# Side-chain substitutions in a minibinder for an AcrR family regulator

The target, an AcrR family transcriptional regulator from Micromonosporaceae: MPRPPFEPDDEQQKVLLALVNLAAQRQAIEEQIDRLIVEAGRLRVPINRIAEAADLARKTIYRHLGKPMK

The starting design, a 92-residue minibinder: HNPKEAAENLKVEMQIFLLLMRMYGEFGELLKKGKLNKKKARKLYKKQRKEIEEKKKKAKPSHRKFYREAIRKIERNFKKMIKIIEESEKRQ

The site ran from a target loop, F6 to D9, along a helical stretch from D10 to R42. The binder faced it with helices 1 and 3. Each variant carried substitutions in the binder and was compared with the best design so far. All structures and binding effects here are computed, and only experiments could confirm them.

## Y24K and R76K

Together, Y24K and R76K were predicted to be very harmful. In helix 1, Y24 had packed against the target's A24 and Q25 and made a backbone hydrogen bond to its N21, while R76 in helix 3 only grazed target Q27. The variant could not be placed reliably, so losing the aromatic ring is only a plausible cause.

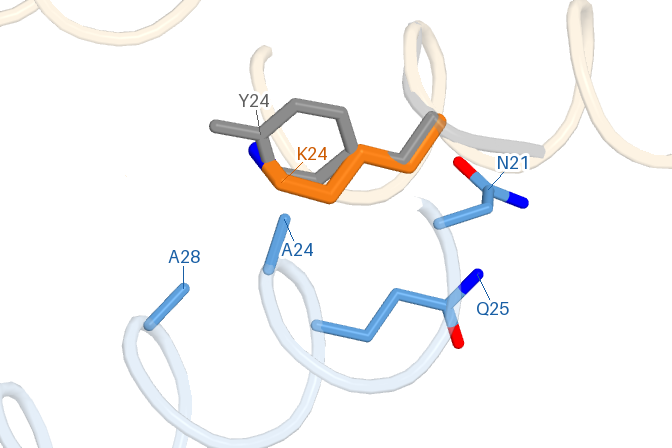
Y24K beside target N21, A24, Q25 and A28, with the old side chain gray, the new one orange and target residues blue. In every panel, a dashed line is a polar contact in that particular model; the text counts only contacts that most of the models share.

## M14H, N77F and I85N

Computed binding went down with M14H, N77F and I85N. F77 lay against target V20, N21 and A24, but neighboring M81 lost target V20 and N21. H14 and N85 gave up packing for hydrogen bonds to target Q32 and Q13, respectively. These may have been poor compensation for nonpolar contact with the target's L36 and L17.

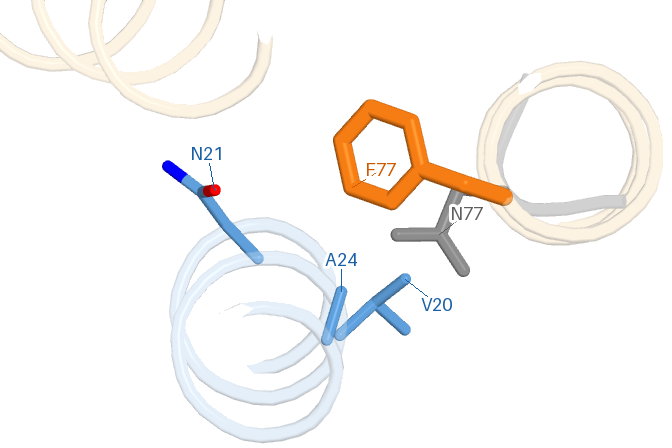
N77F with target V20, N21 and A24.

## F17L and R91N

The variant with F17L and R91N ranked worse. Leucine reached the same target residues as F17 (A28, I29 and Q32), though with less surface to offer. At the end of helix 3, N91 hydrogen-bonded to the backbone of target P8 instead of E7 and lost touch with D9. Either substitution could have been responsible.

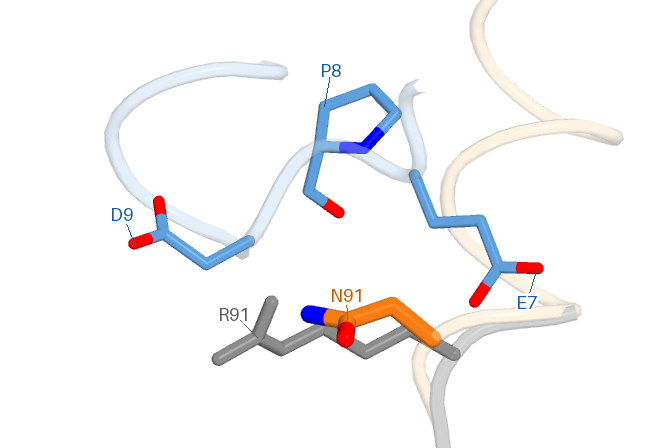
R91N beside target E7, P8 and D9.

## L31R, K80F and E87D

Combining L31R, K80F and E87D was computed to be unfavorable. R31 gained a hydrogen bond to target N21 but left K14, and placed a charge beside the target's nonpolar L17 and A18. F80 and D87 kept their target partners, V20 and P8, while binder M81 again lost contacts.

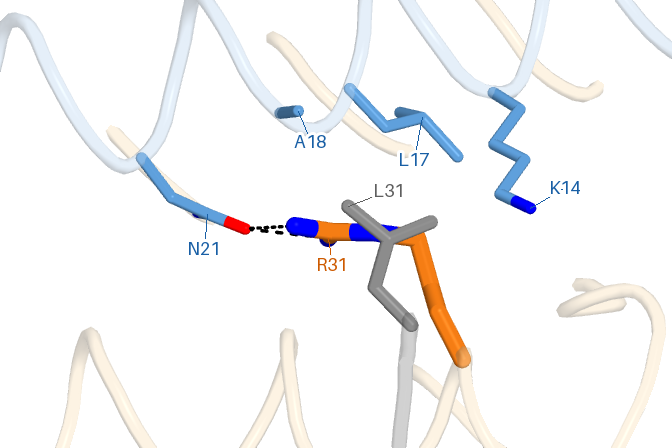
L31R with target K14, L17, A18 and N21.

## Y24H, N77E and S88I

With Y24H, N77E and S88I, computed binding fell sharply. H24 preserved the tyrosine's contacts, and E77 added a hydrogen bond to target N21. However, isoleucine lacks the hydroxyl that let S88 bond to the backbone of target P8, and R91's bond to target E7 also disappeared. A looser hold on the loop may explain the drop.

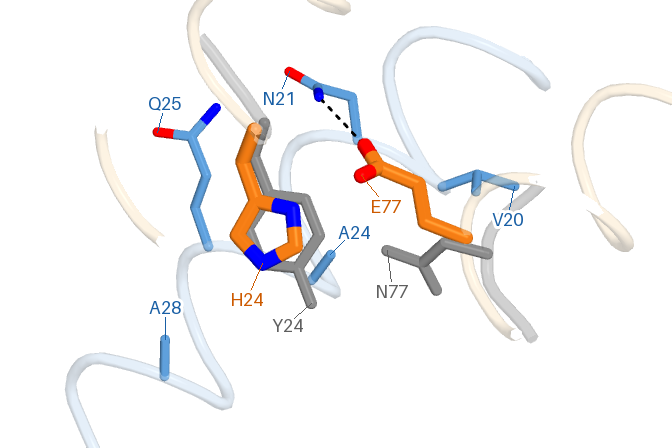
Y24H and N77E near target V20, N21, A24, Q25 and A28.

## F17I, F27Y and R91K

The set F17I, F27Y and R91K ranked far worse, and no dependable binding arrangement emerged. It removed the ring resting on target A28, I29 and Q32, enlarged a residue that skimmed target N21, and replaced the arginine holding the loop. Their separate effects are unknown.

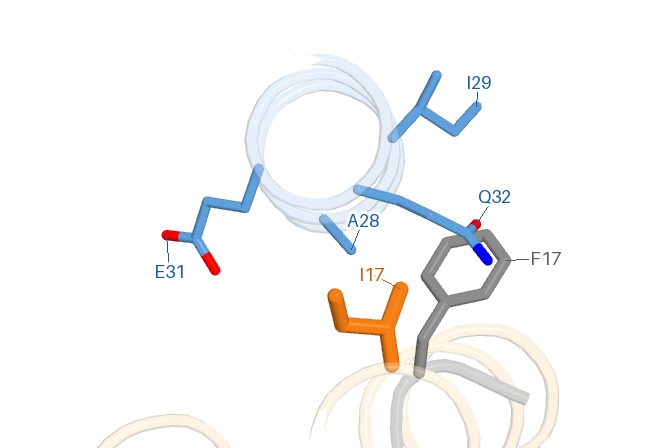
F17I beside target A28, I29, E31 and Q32.

## L36R, K80R and R91M

L36R, K80R and R91M were predicted to be harmful as a group. From a binder loop, R36 gained a salt bridge to target D10 and a hydrogen bond to target Q13, while R80 stayed on target V20. But methionine could not maintain R91's bond to the target's E7 backbone, and binder L31 and M81 lost packing. The losses apparently outweighed the gains.

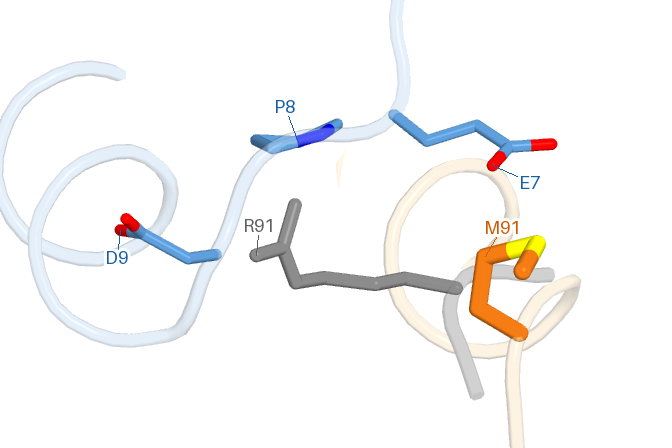
R91M with target E7, P8 and D9.

## F27S and R91V

Computed binding declined with F27S and R91V. Serine, like phenylalanine, scarcely met target N21. V91 still touched target E7 but lost the backbone hydrogen bond and the contact with D9, suggesting that this acidic loop suits arginine's reach and positive charge.

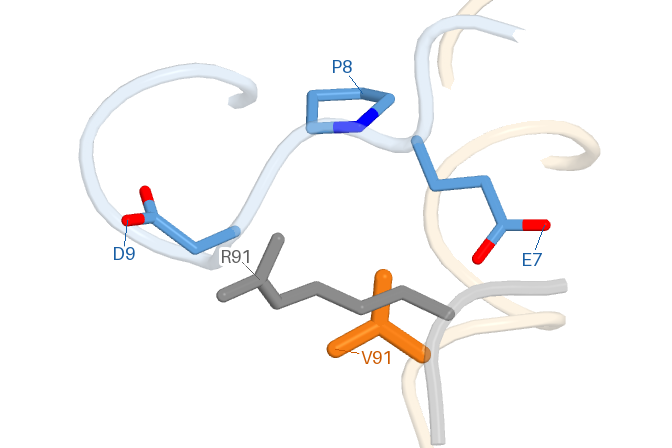
R91V next to target E7, P8 and D9.

## M14P and L36I

The pairing of M14P and L36I was computed to be unfavorable. M14 had packed on the target's Q32 and L36, whereas proline only brushed Q32, and binder L10 lost target L36 too. Proline lacks a backbone NH and may have distorted helix 1. I36 remained peripheral, and a new salt bridge from binder K35 to target D10 did not rescue the variant.

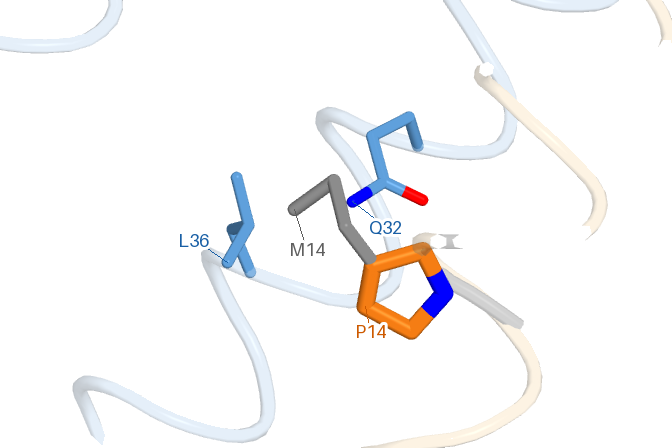
M14P with target Q32 and L36.

## E13Q, K73E and N77H

E13Q, K73E and N77H together were predicted to be helpful, and this variant became the best design so far. H77 packed on target V20 and A24, which asparagine had hardly reached, and hydrogen-bonded to N21. Binder E73 and R76 both bonded to target Q27, and binder A6 met target R42.

The salt bridges to target R35 and E31 were lost, though binder Q13 still packed on R35. Histidine's compact, polar ring plausibly suited its partly nonpolar patch, but no substitution was tested alone.

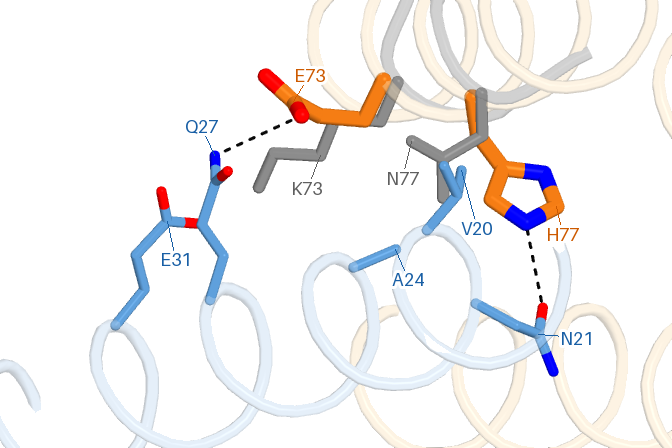
N77H and K73E with target V20, N21, A24, Q27 and E31.

## G28A and E87R

Adding G28A and E87R lowered computed binding. Position 28 stayed at the fringe of target N21. E87 had packed on target P8, whereas arginine made only glancing contact with F6, E7 and P8, which may account for the decline.

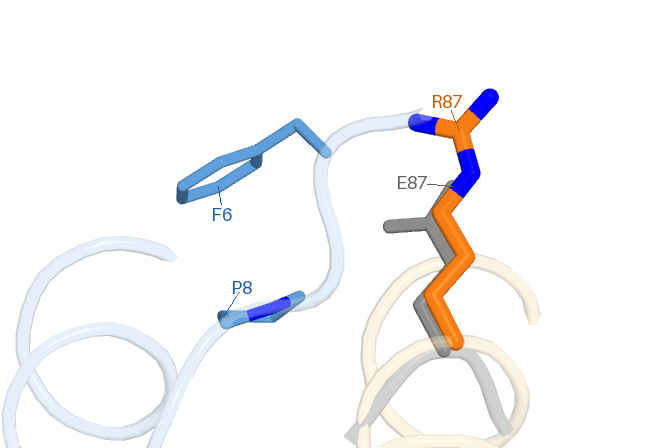
E87R near target F6 and P8.

## F27V and L36Y

The variant carrying F27V and L36Y ranked better and took over as the best design so far. V27 packed on target N21, which the larger phenylalanine had only skimmed. Binder L31 gained N21 while losing A18, and binder M81 gave up N21. Y36 remained marginal to target L17. The contacts hint at a better fit around N21, although the tyrosine may also have contributed.

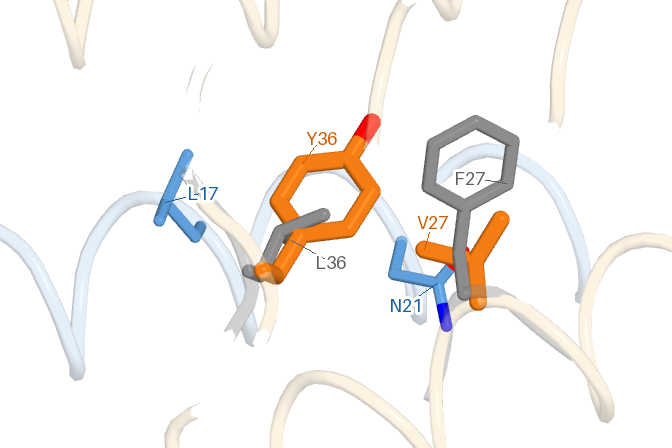
F27V and L36Y with target L17 and N21.

## Q13H and M21S

Q13H with M21S was computed to be strongly unfavorable. H13 still lay on target R35, but S21 lost methionine's packing on target Q25 and I29. Binder M14 also left target Q32, and R76 lost its bond to target Q27. Serine was probably too short and polar to cover I29.

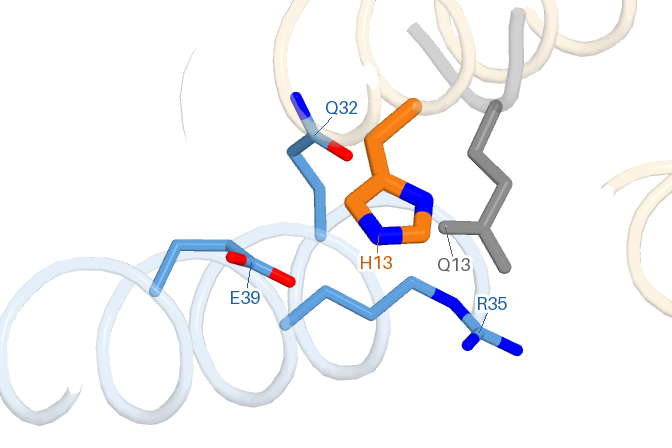
Q13H beside target Q32, R35 and E39.

## E87Q and K90A

E87Q and K90A were predicted to be harmless, ranking about the same, and were not carried forward. Q87 still packed on target P8 and A90 on target E7, suggesting that the original charges mattered little, at least when removed together.

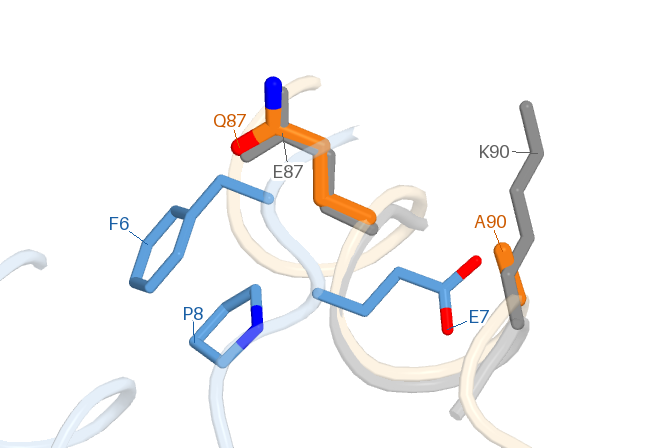
E87Q and K90A with target F6, E7 and P8.

## E73S, K80F and S88R

Computed binding went down with E73S, K80F and S88R. Target Q27 lost its hydrogen bonds from binder positions 73 and 76, while F80 stayed on target V20. R88 formed a salt bridge to target D10 but sacrificed serine's bond to the P8 backbone. As with isoleucine, a larger residue here may have fitted the loop poorly.

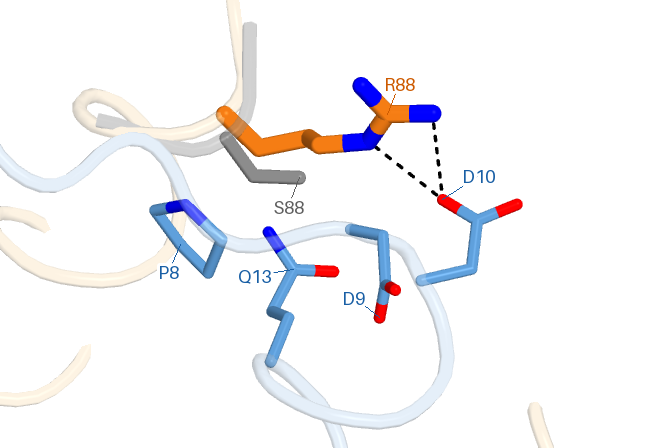
S88R among target P8, D9, D10 and Q13.

## A6E, A7R and L10F

A6E, A7R and L10F left computed binding essentially unchanged and were not kept. E6 formed a salt bridge with target R42, F10 added target R35 to its contacts with L36 and E39, and R7 found no lasting partner. The contacts do not explain why these additions brought no gain.

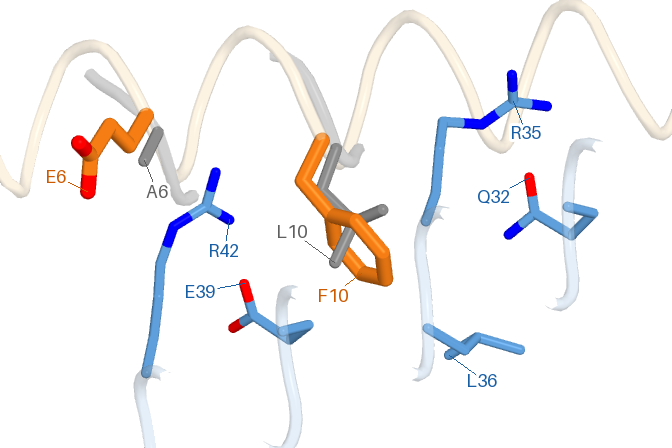
L10F and A6E with target Q32, R35, L36, E39 and R42.

## The final design

The best design overall carried E13Q, K73E, N77H, F27V and L36Y. It ranked better than the start, and its interface was predicted with confidence.

Its sequence: HNPKEAAENLKVQMQIFLLLMRMYGEVGELLKKGKYNKKKARKLYKKQRKEIEEKKKKAKPSHRKFYREAIREIERHFKKMIKIIEESEKRQ

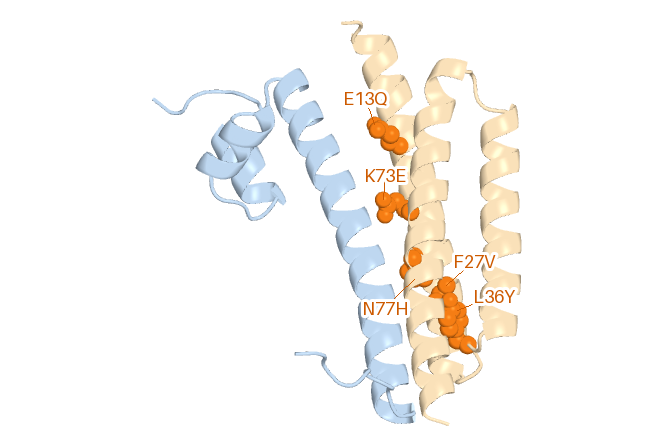
The final complex, with the target pale blue, the binder pale orange and side chains that differ from the start as orange spheres.

## What this target wants from a binder

Because substitutions always came in groups, preferences at single positions are inferences. Along binder helix 1, the predictions favor substantial nonpolar or aromatic side chains: M14, F17, M21 and Y24 covered the target from A24 to Q32, with L10 on target L36. Binder L31, M81, I84 and I85 supplied nonpolar packing around target L17.

Near target N21, the predictions favor a compact valine at binder position 27 and a histidine at 77 that both packs and hydrogen-bonds. Binder E73 and R76 provide polar partners for target Q27. At the target loop, they favor a small serine at 88 and a long arginine at 91, both bonding to backbone.

The predictions argue against shrinking the large helix 1 side chains, putting proline in that helix, or giving up the bonds to the loop. They also discourage trading packing for polar contacts: no variant that added a salt bridge ranked better.